The starting design is a 121-residue nanobody directed at a virion structural protein, or possibly a single domain of it.

Target sequence: MSFTFTAPRKDPAATLDYEMDWSAVLSDGETITAQAVTCPDDDITISSVAQASGIVRWRVAGGTSGSSYPITVEITTSAGQVDQRTVSIPVRDR

Starting nanobody: QVQLQESGGGLEQPGGSLRLSCATSGVTVSNNDVGWYRQAPGKQRELVATFFSDGGTFYADFVEGRFTISRDNAKNTVYLQMNGLRPEDTAVYYCHAREYIGRGGVFIDYWGQGTQVTVSS

In silico complex, binder last:
């Protein structure tokens, strides 16, 4: 099952850190073994992706005012599960 | 061609210290994320620390302030200073680099061969 969330708006000039907590979907002892954070639109820059303790974090810069960007977070777990969630990041002036 | 070469592992006593080095070629430590993962026998590989290309750092919670990641851009090398070592820190430590391709989060991951750290029980 995948979910879509909408983040608070981002100013085009801002560089903001985001995180996604996966711990509720992990069984006891299950860990994240791989993670990817992507957007099909290259108006934004995704960087600084890391994961620990079931929380995936990433950094976003850029974007065009008036657009919203779907950020897909994909994880692979130690149980061999692959799952993804999408966060929509609206980019708006100030 | 990307190469990540770890060194500095070894046998240490509880409470002791080690300094790991990762010499990189084919990627630069100032332009890529370069850091450390570890894998203990029977466990999954887990992040220890990473140095992001933009100058930030990130540590796993279990580090608890005992390890420090640093980089030397002139030597194209990343270090992990490990203090307060415990038996549970026993693992193979791998250098890891993430190279972003373009802007949308596409990446290539690179792994070193690993260096063994053993902390006596």
């Amino acid at each position: 099952m995948s979910f879509t969330f909408t983040a608070p708006r981002k100013d085009p000039a801002a560089t903001l850190d985001y995180e996604m907590d996966w711990s509720a979907v992990l069984s006891d002892g299950e860990t994240i073994t791989a993670q990817a954070v992507t957007c099909p639109d290259d108006d934004i820059t995704i960087s600084s992706v890391a994961q620990a303790s079931g929380i995936v974090r990433w950094r976003v810069a850029g974007g065009t005012s008036g657009s919203s960007y779907p950020i897909t977070v994909e994880i692979t777990t130690s149980a061999g599960q692959v799952d993804q969630r999408t966060v929509s990041i609206p980019v708006r002036d100030r | 061609q990307v190469q990540l070469q770890e060194s500095g592992g070894g046998l240490e006593q509880p409470g002791g210290s080690l300094r790991l080095s990762c010499a990189t070629s084919g990627v630069t430590v100032s332009n890529n994320d370069v850091g450390w993962y570890r894998q203990a026998p029977g466990k999954q590989r887990e992040l220890v620390a990473t140095f992001f290309s933009d100058g930030g750092t990130f540590y796993a919670d279990f580090v608890e302030g005992r390890f420090t990641i640093s980089r030397d851009n002139a030597k194209n090398t990343v270090y992990l200073q490990m203090n307060g070592l415990r038996p549970e820190d026993t693992a193979v430590y791998y250098c890891h680099a993430r190279e972003y391709i373009g802007r949308g989060g596409v990446f290539i991951d690179y792994w070193g061969q690993g260096t063994q750290v053993t902390v006596s029980s």

Residues are numbered sequentially along each chain, without an antibody numbering scheme. All structures and outcomes here are model predictions, untested by experiment.

The nanobody's CDR3 lies along the target's strands and loops from Q35 to V49. Binder R103 and G104 pair their backbones with target I46 and C39, while binder Y100 rests on target S47 and V49. Binder R98 hydrogen-bonds to the backbone of target Q35, and binder F107 lies against target A36.

In CDR2, F52 and F58 cover a patch around target A50 and R57, and D54 forms a salt bridge with target R59. From the framework, Q44 meets target T33 and S78, and D61 hydrogen-bonds to target S53. Each candidate is compared with the parent sequence, meaning the best design so far.

## Candidate 1: G105Y

G105Y in CDR3 ranks far worse than the parent sequence. The glycine only grazes target V37, T38 and I46, and with tyrosine the model cannot place the nanobody reliably. A large ring may not fit where the loop runs so close to the target.

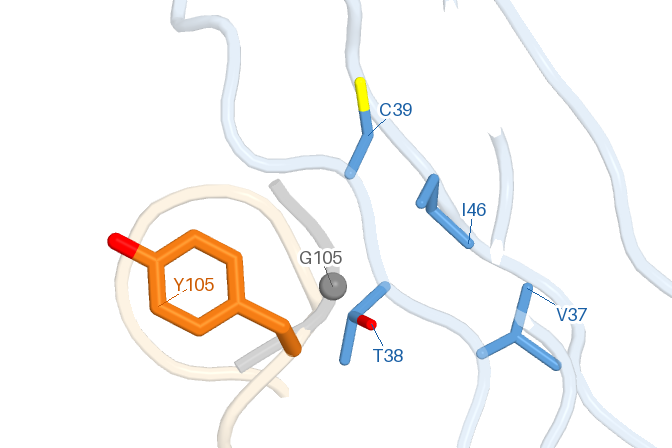
Binder G105Y near target V37, T38, C39 and I46, with the old side chain gray, the new one orange and target residues blue. The close-ups each come from a single predicted structure, whose polar contacts are dashed; some don't hold up in repeat predictions, and the text doesn't count them.

## Candidate 2: F52H+D54A

With F52H+D54A in CDR2, computed binding goes down sharply, and no dependable pose emerges. Histidine is more polar than the phenylalanine that lay against target S48, A50 and R57, and alanine cannot keep the salt bridge to target R59. Either replacement could be responsible.

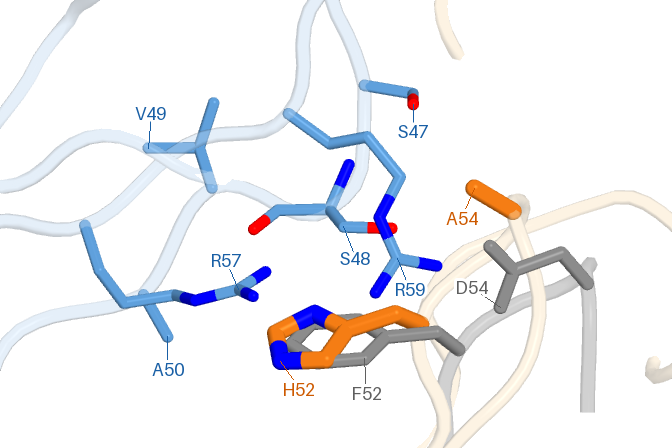
Binder F52H+D54A, laid onto the earlier pose, near target S48, A50, R57 and R59.

## Candidate 3: F52A+R103K

F52A+R103K scores far below the parent sequence, with an uncertain binding mode. Alanine removes the CDR2 ring. Lysine keeps the charge of binder R103 but lacks the branched tip of arginine, a residue that hydrogen-bonds to target T45 and the backbone of D42 and D43. This candidate cannot separate the two effects.

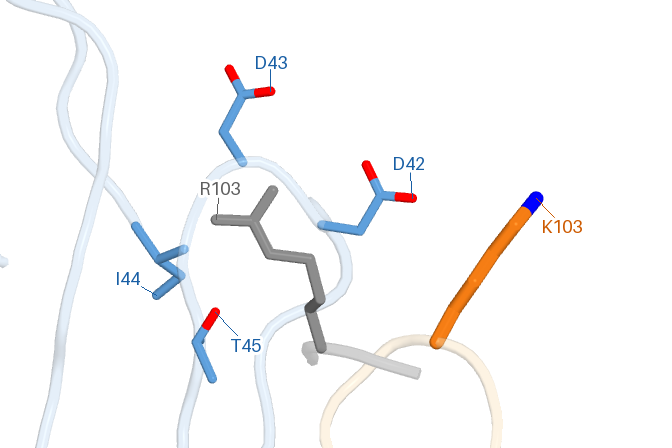
Binder R103K, laid onto the earlier pose, near target D42, D43, I44 and T45.

## Candidate 4: R103L

Predicted affinity is much lower for R103L, and the model settles on no clear placement. Leucine has neither a charge nor side-chain hydrogen-bond donors, so it probably suits the acidic surroundings of target D42 and D43 poorly.

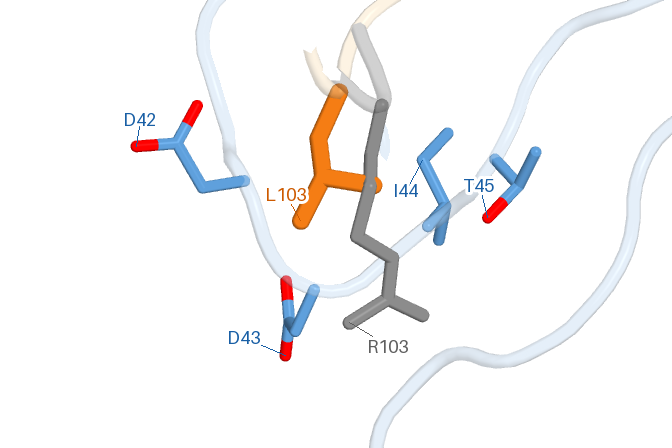
Binder R103L beside target D42, D43, I44 and T45.

## Candidate 5: G104N+V106P

G104N+V106P ranks better and becomes the parent sequence. Binder N104 keeps glycine's backbone pairing with target C39, adds a hydrogen bond to that residue's backbone, and nestles against target C39, D41 and D42. Binder P106, like the valine before it, only brushes target T38.

The new contacts come from asparagine, but proline may help by stiffening CDR3, so the gain belongs to the pair.

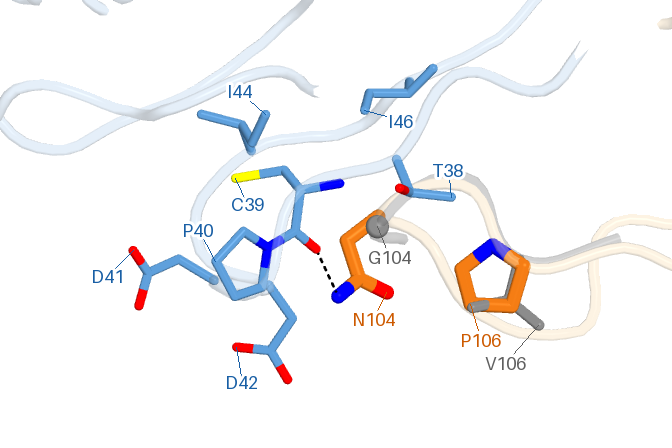
Binder G104N+V106P alongside target T38, C39, D41 and D42.

## Candidate 6: F52Y

F52Y sends computed binding down steeply and leaves the pose unresolved. Tyrosine adds just a hydroxyl to the ring lying on target S48, A50 and R57. That spot may lack either room or a hydrogen-bond partner for it.

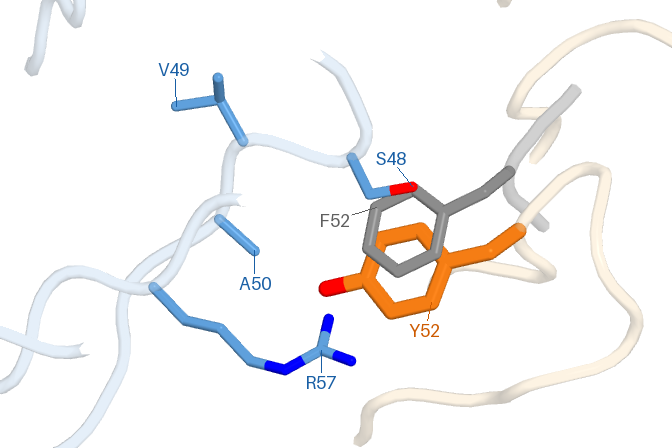
Binder F52Y by target S48, V49, A50 and R57.

## Candidate 7: R103K

R103K alone scores far above the parent sequence and is carried forward with N104 and P106. Lysine still lies against target D42, hydrogen-bonds to its backbone and pairs main chains with target I46. Arginine's contacts with target D43 and T45 disappear, as does the bond from binder D61 to target S53.

These losses do not explain the gain, though a slimmer cation may fit the acidic loop more comfortably. The result points to F52A as the likely problem in candidate 3, with the caveat that its CDR3 lacked N104 and P106.

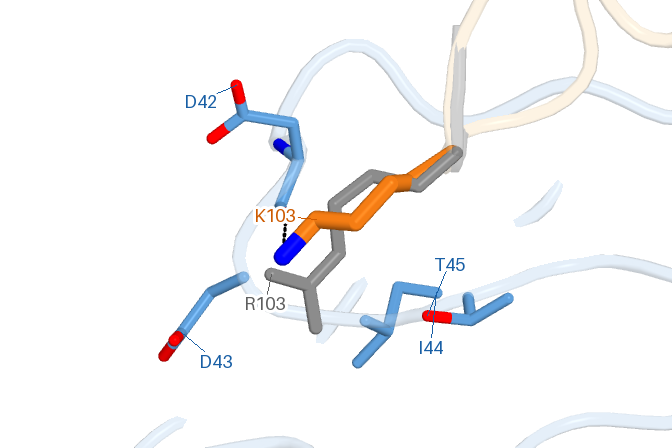
Binder R103K next to target D42, D43, I44 and T45.

## Candidate 8: D33Y+G105H

D33Y+G105H ranks far worse, without a trustworthy pose. Binder D33, in CDR1, only skims target S48 and V49, and binder G105 is similarly light in its contacts. Both replacements add bulk that could crowd the interface. The second echoes G105Y, but neither is isolated here.

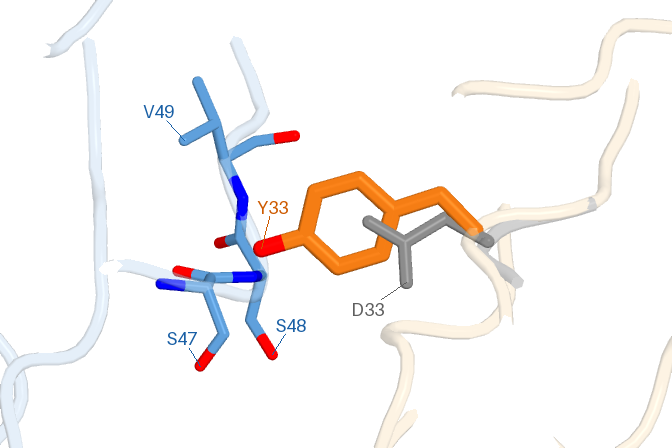
Binder D33Y, laid onto the earlier pose, near target S47, S48 and V49.

## Candidate 9: F52L

For F52L, predicted affinity is far lower and the nanobody's position becomes uncertain. Leucine is hydrophobic too, but its branched shape probably cannot reproduce a flat ring's fit against target S48, A50 and R57.

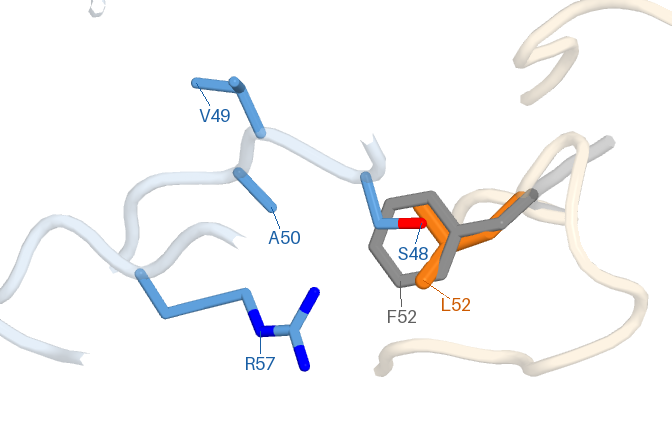
Binder F52L, laid onto the earlier pose, near target S48, V49, A50 and R57.

## Candidate 10: T50I+F58W

Computed binding goes down a long way with T50I+F58W in CDR2. Binder I50 reaches target A50, whereas threonine had no lasting contact. Binder W58 keeps target A50 and A52 and gains Q51, but loses R57.

The nanobody also shifts: its F52 leaves target A50 and R57, and its D54 loses the salt bridge to target R59. The added bulk seems to buy local contacts at the expense of more valuable ones.

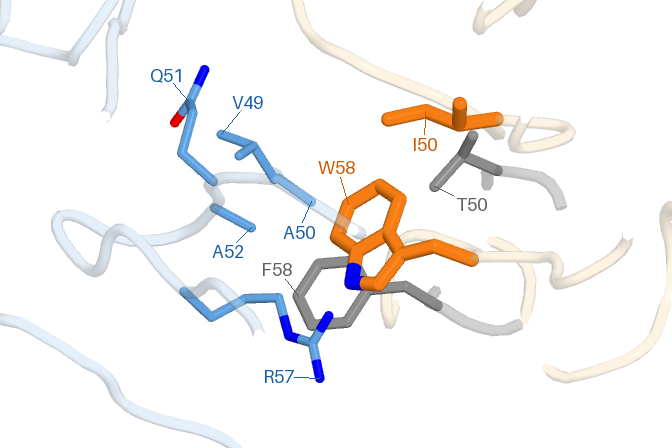
Binder T50I+F58W facing target A50, Q51, A52 and R57.

## Candidate 11: Y100E

Y100E in CDR3 scores far below the parent sequence and yields no reliable complex. The tyrosine rests on target S47 and V49 and hydrogen-bonds to the backbone of V49. Glutamate removes the ring and brings a negative charge to an uncharged patch, both plausible costs.

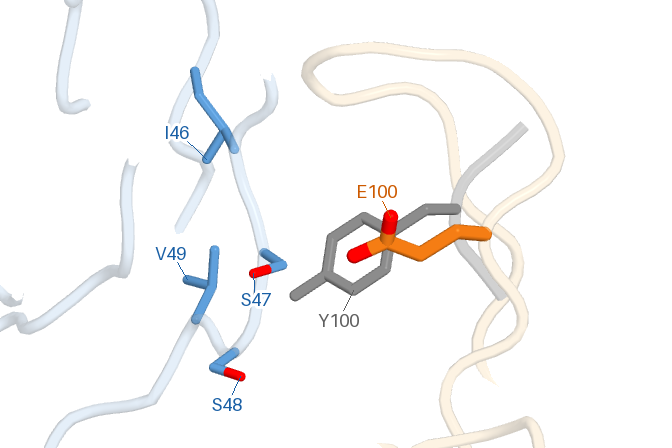
Binder Y100E near target I46, S47, S48 and V49.

## Candidate 12: F107I

F107I in CDR3 ranks worse. In the current parent sequence, the phenylalanine makes only glancing contact with target Q35, and isoleucine has no persistent target contact. So small a loss hardly explains the drop; isoleucine's branching near the backbone might alter the loop's shape.

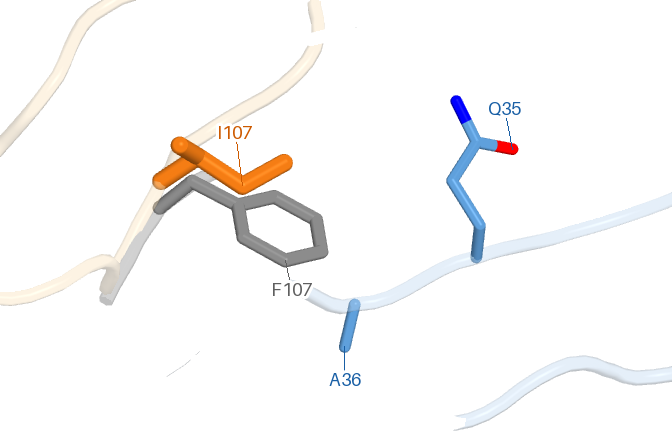
Binder F107I near target Q35 and A36.

## Candidate 13: F52V

Predicted affinity is much lower with F52V, and the docking is again ambiguous. Valine is probably too short to span target S48, A50 and R57 as the ring does. As with leucine, hydrophobicity alone appears insufficient.

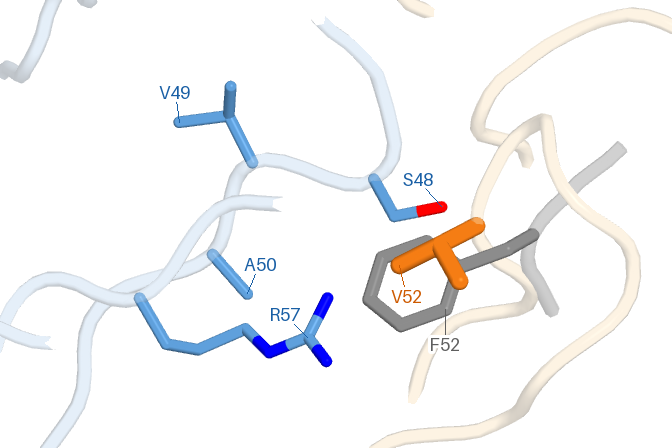
Binder F52V, laid onto the earlier pose, near target S48, V49, A50 and R57.

## Candidate 14: D54Q+K103Y

D54Q+K103Y ranks far worse, and the model finds no convincing arrangement. Glutamine cannot form the salt bridge to target R59, while tyrosine puts a neutral ring where lysine met target D42. Both replacements remove a charge that complements the target, so their shares of the drop are unknown.

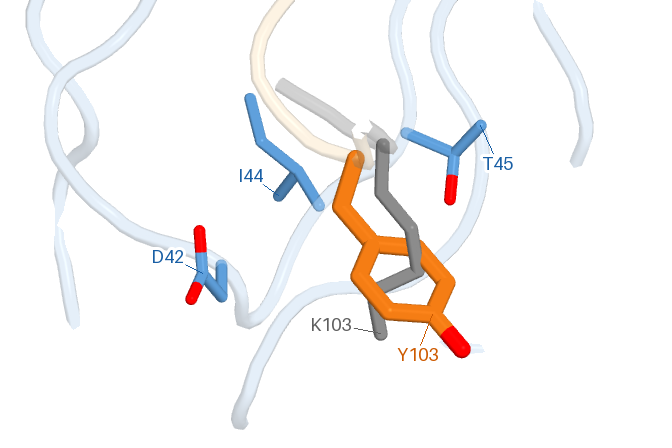
Binder K103Y beside target D42, I44 and T45.

## Candidate 15: Y100F

With Y100F, computed binding goes down heavily and the pose loses definition. The ring that lay on target S47 and V49 remains, and only the hydroxyl is gone. This suggests that the hydroxyl matters, probably through the hydrogen bond to the backbone of target V49.

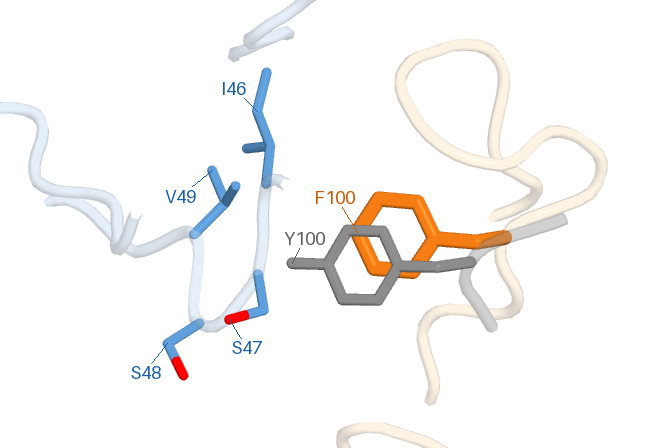
Binder Y100F by target I46, S47, S48 and V49.

## Candidate 16: N104F

N104F scores far below the parent sequence, with no well-defined placement. Asparagine fits against target C39 and D42 and bonds to the backbone of C39. Phenylalanine has no side-chain donor and is probably too large for a site that accepts glycine and asparagine.

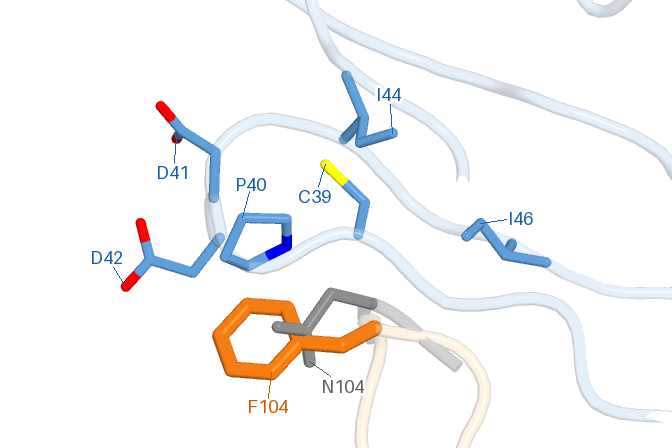
Binder N104F near target C39, P40, D41 and D42.

## Candidate 17: F107N

F107N ranks about level with the parent sequence, which is retained. A faint contact with target Q35 gives way to an equally faint one with A36, and binder R98 gains contact with target V49. Since asparagine is tolerated, the drop with isoleucine is unlikely to reflect a need for the ring.

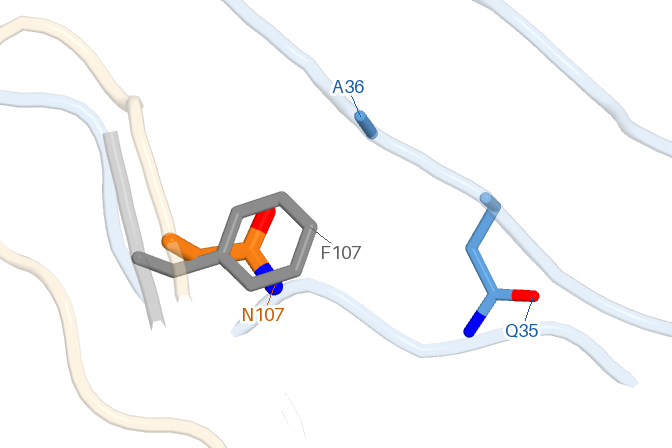
Binder F107N near target Q35 and A36.

## Candidate 18: F52G

F52G makes predicted affinity far lower, and the model cannot fix the nanobody's orientation. Glycine leaves no side chain to cover target S48, A50 and R57, and it may also loosen CDR2.

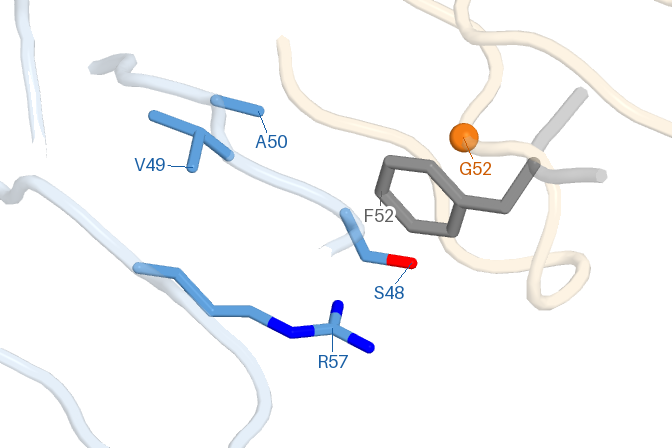
Binder F52G by target S48, V49, A50 and R57.

## The resulting design

The best design is candidate 7, carrying R103K+G104N+V106P, all in CDR3. It ranks far better than the starting nanobody, and its interface is predicted with confidence.

Final nanobody: QVQLQESGGGLEQPGGSLRLSCATSGVTVSNNDVGWYRQAPGKQRELVATFFSDGGTFYADFVEGRFTISRDNAKNTVYLQMNGLRPEDTAVYYCHAREYIGKNGPFIDYWGQGTQVTVSS

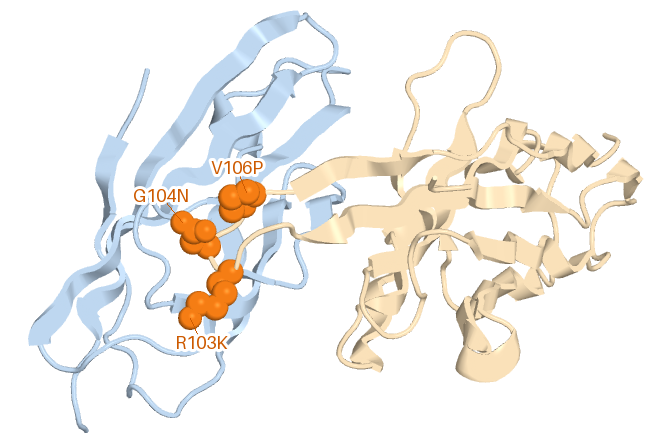
The whole final complex, with the target pale blue, the binder pale orange and the side chains that differ from the start as orange spheres.

## What this target wants

In CDR3, the predictions favor backbone pairing with target C39 and I46, supported by a positive side chain at binder 103 beside target D42, preferably lysine. They favor a compact polar asparagine at binder 104, whose benefit is seen only together with proline at 106. Binder 100 is best left as tyrosine, with both ring and hydroxyl available to the patch at target S47 and V49.

In CDR2, the predictions favor phenylalanine at binder 52, against target S48, A50 and R57; every alternative tried, alone or in a pair, ranks far worse. They also support keeping binder F58 on target A50, A52 and R57, and binder D54 opposite target R59, although both are only ever changed alongside another residue. Framework Q44 stays on target T33 and S78, but is never varied.

The changes to avoid, by these predictions, are large rings at binder 104 or 105, loss of the charge at 103, and combined extra bulk at 50 and 58. Binder 107 tolerates asparagine but fares worse with isoleucine. Even a light contact, like that of binder G105, does not mean there is room for a larger side chain.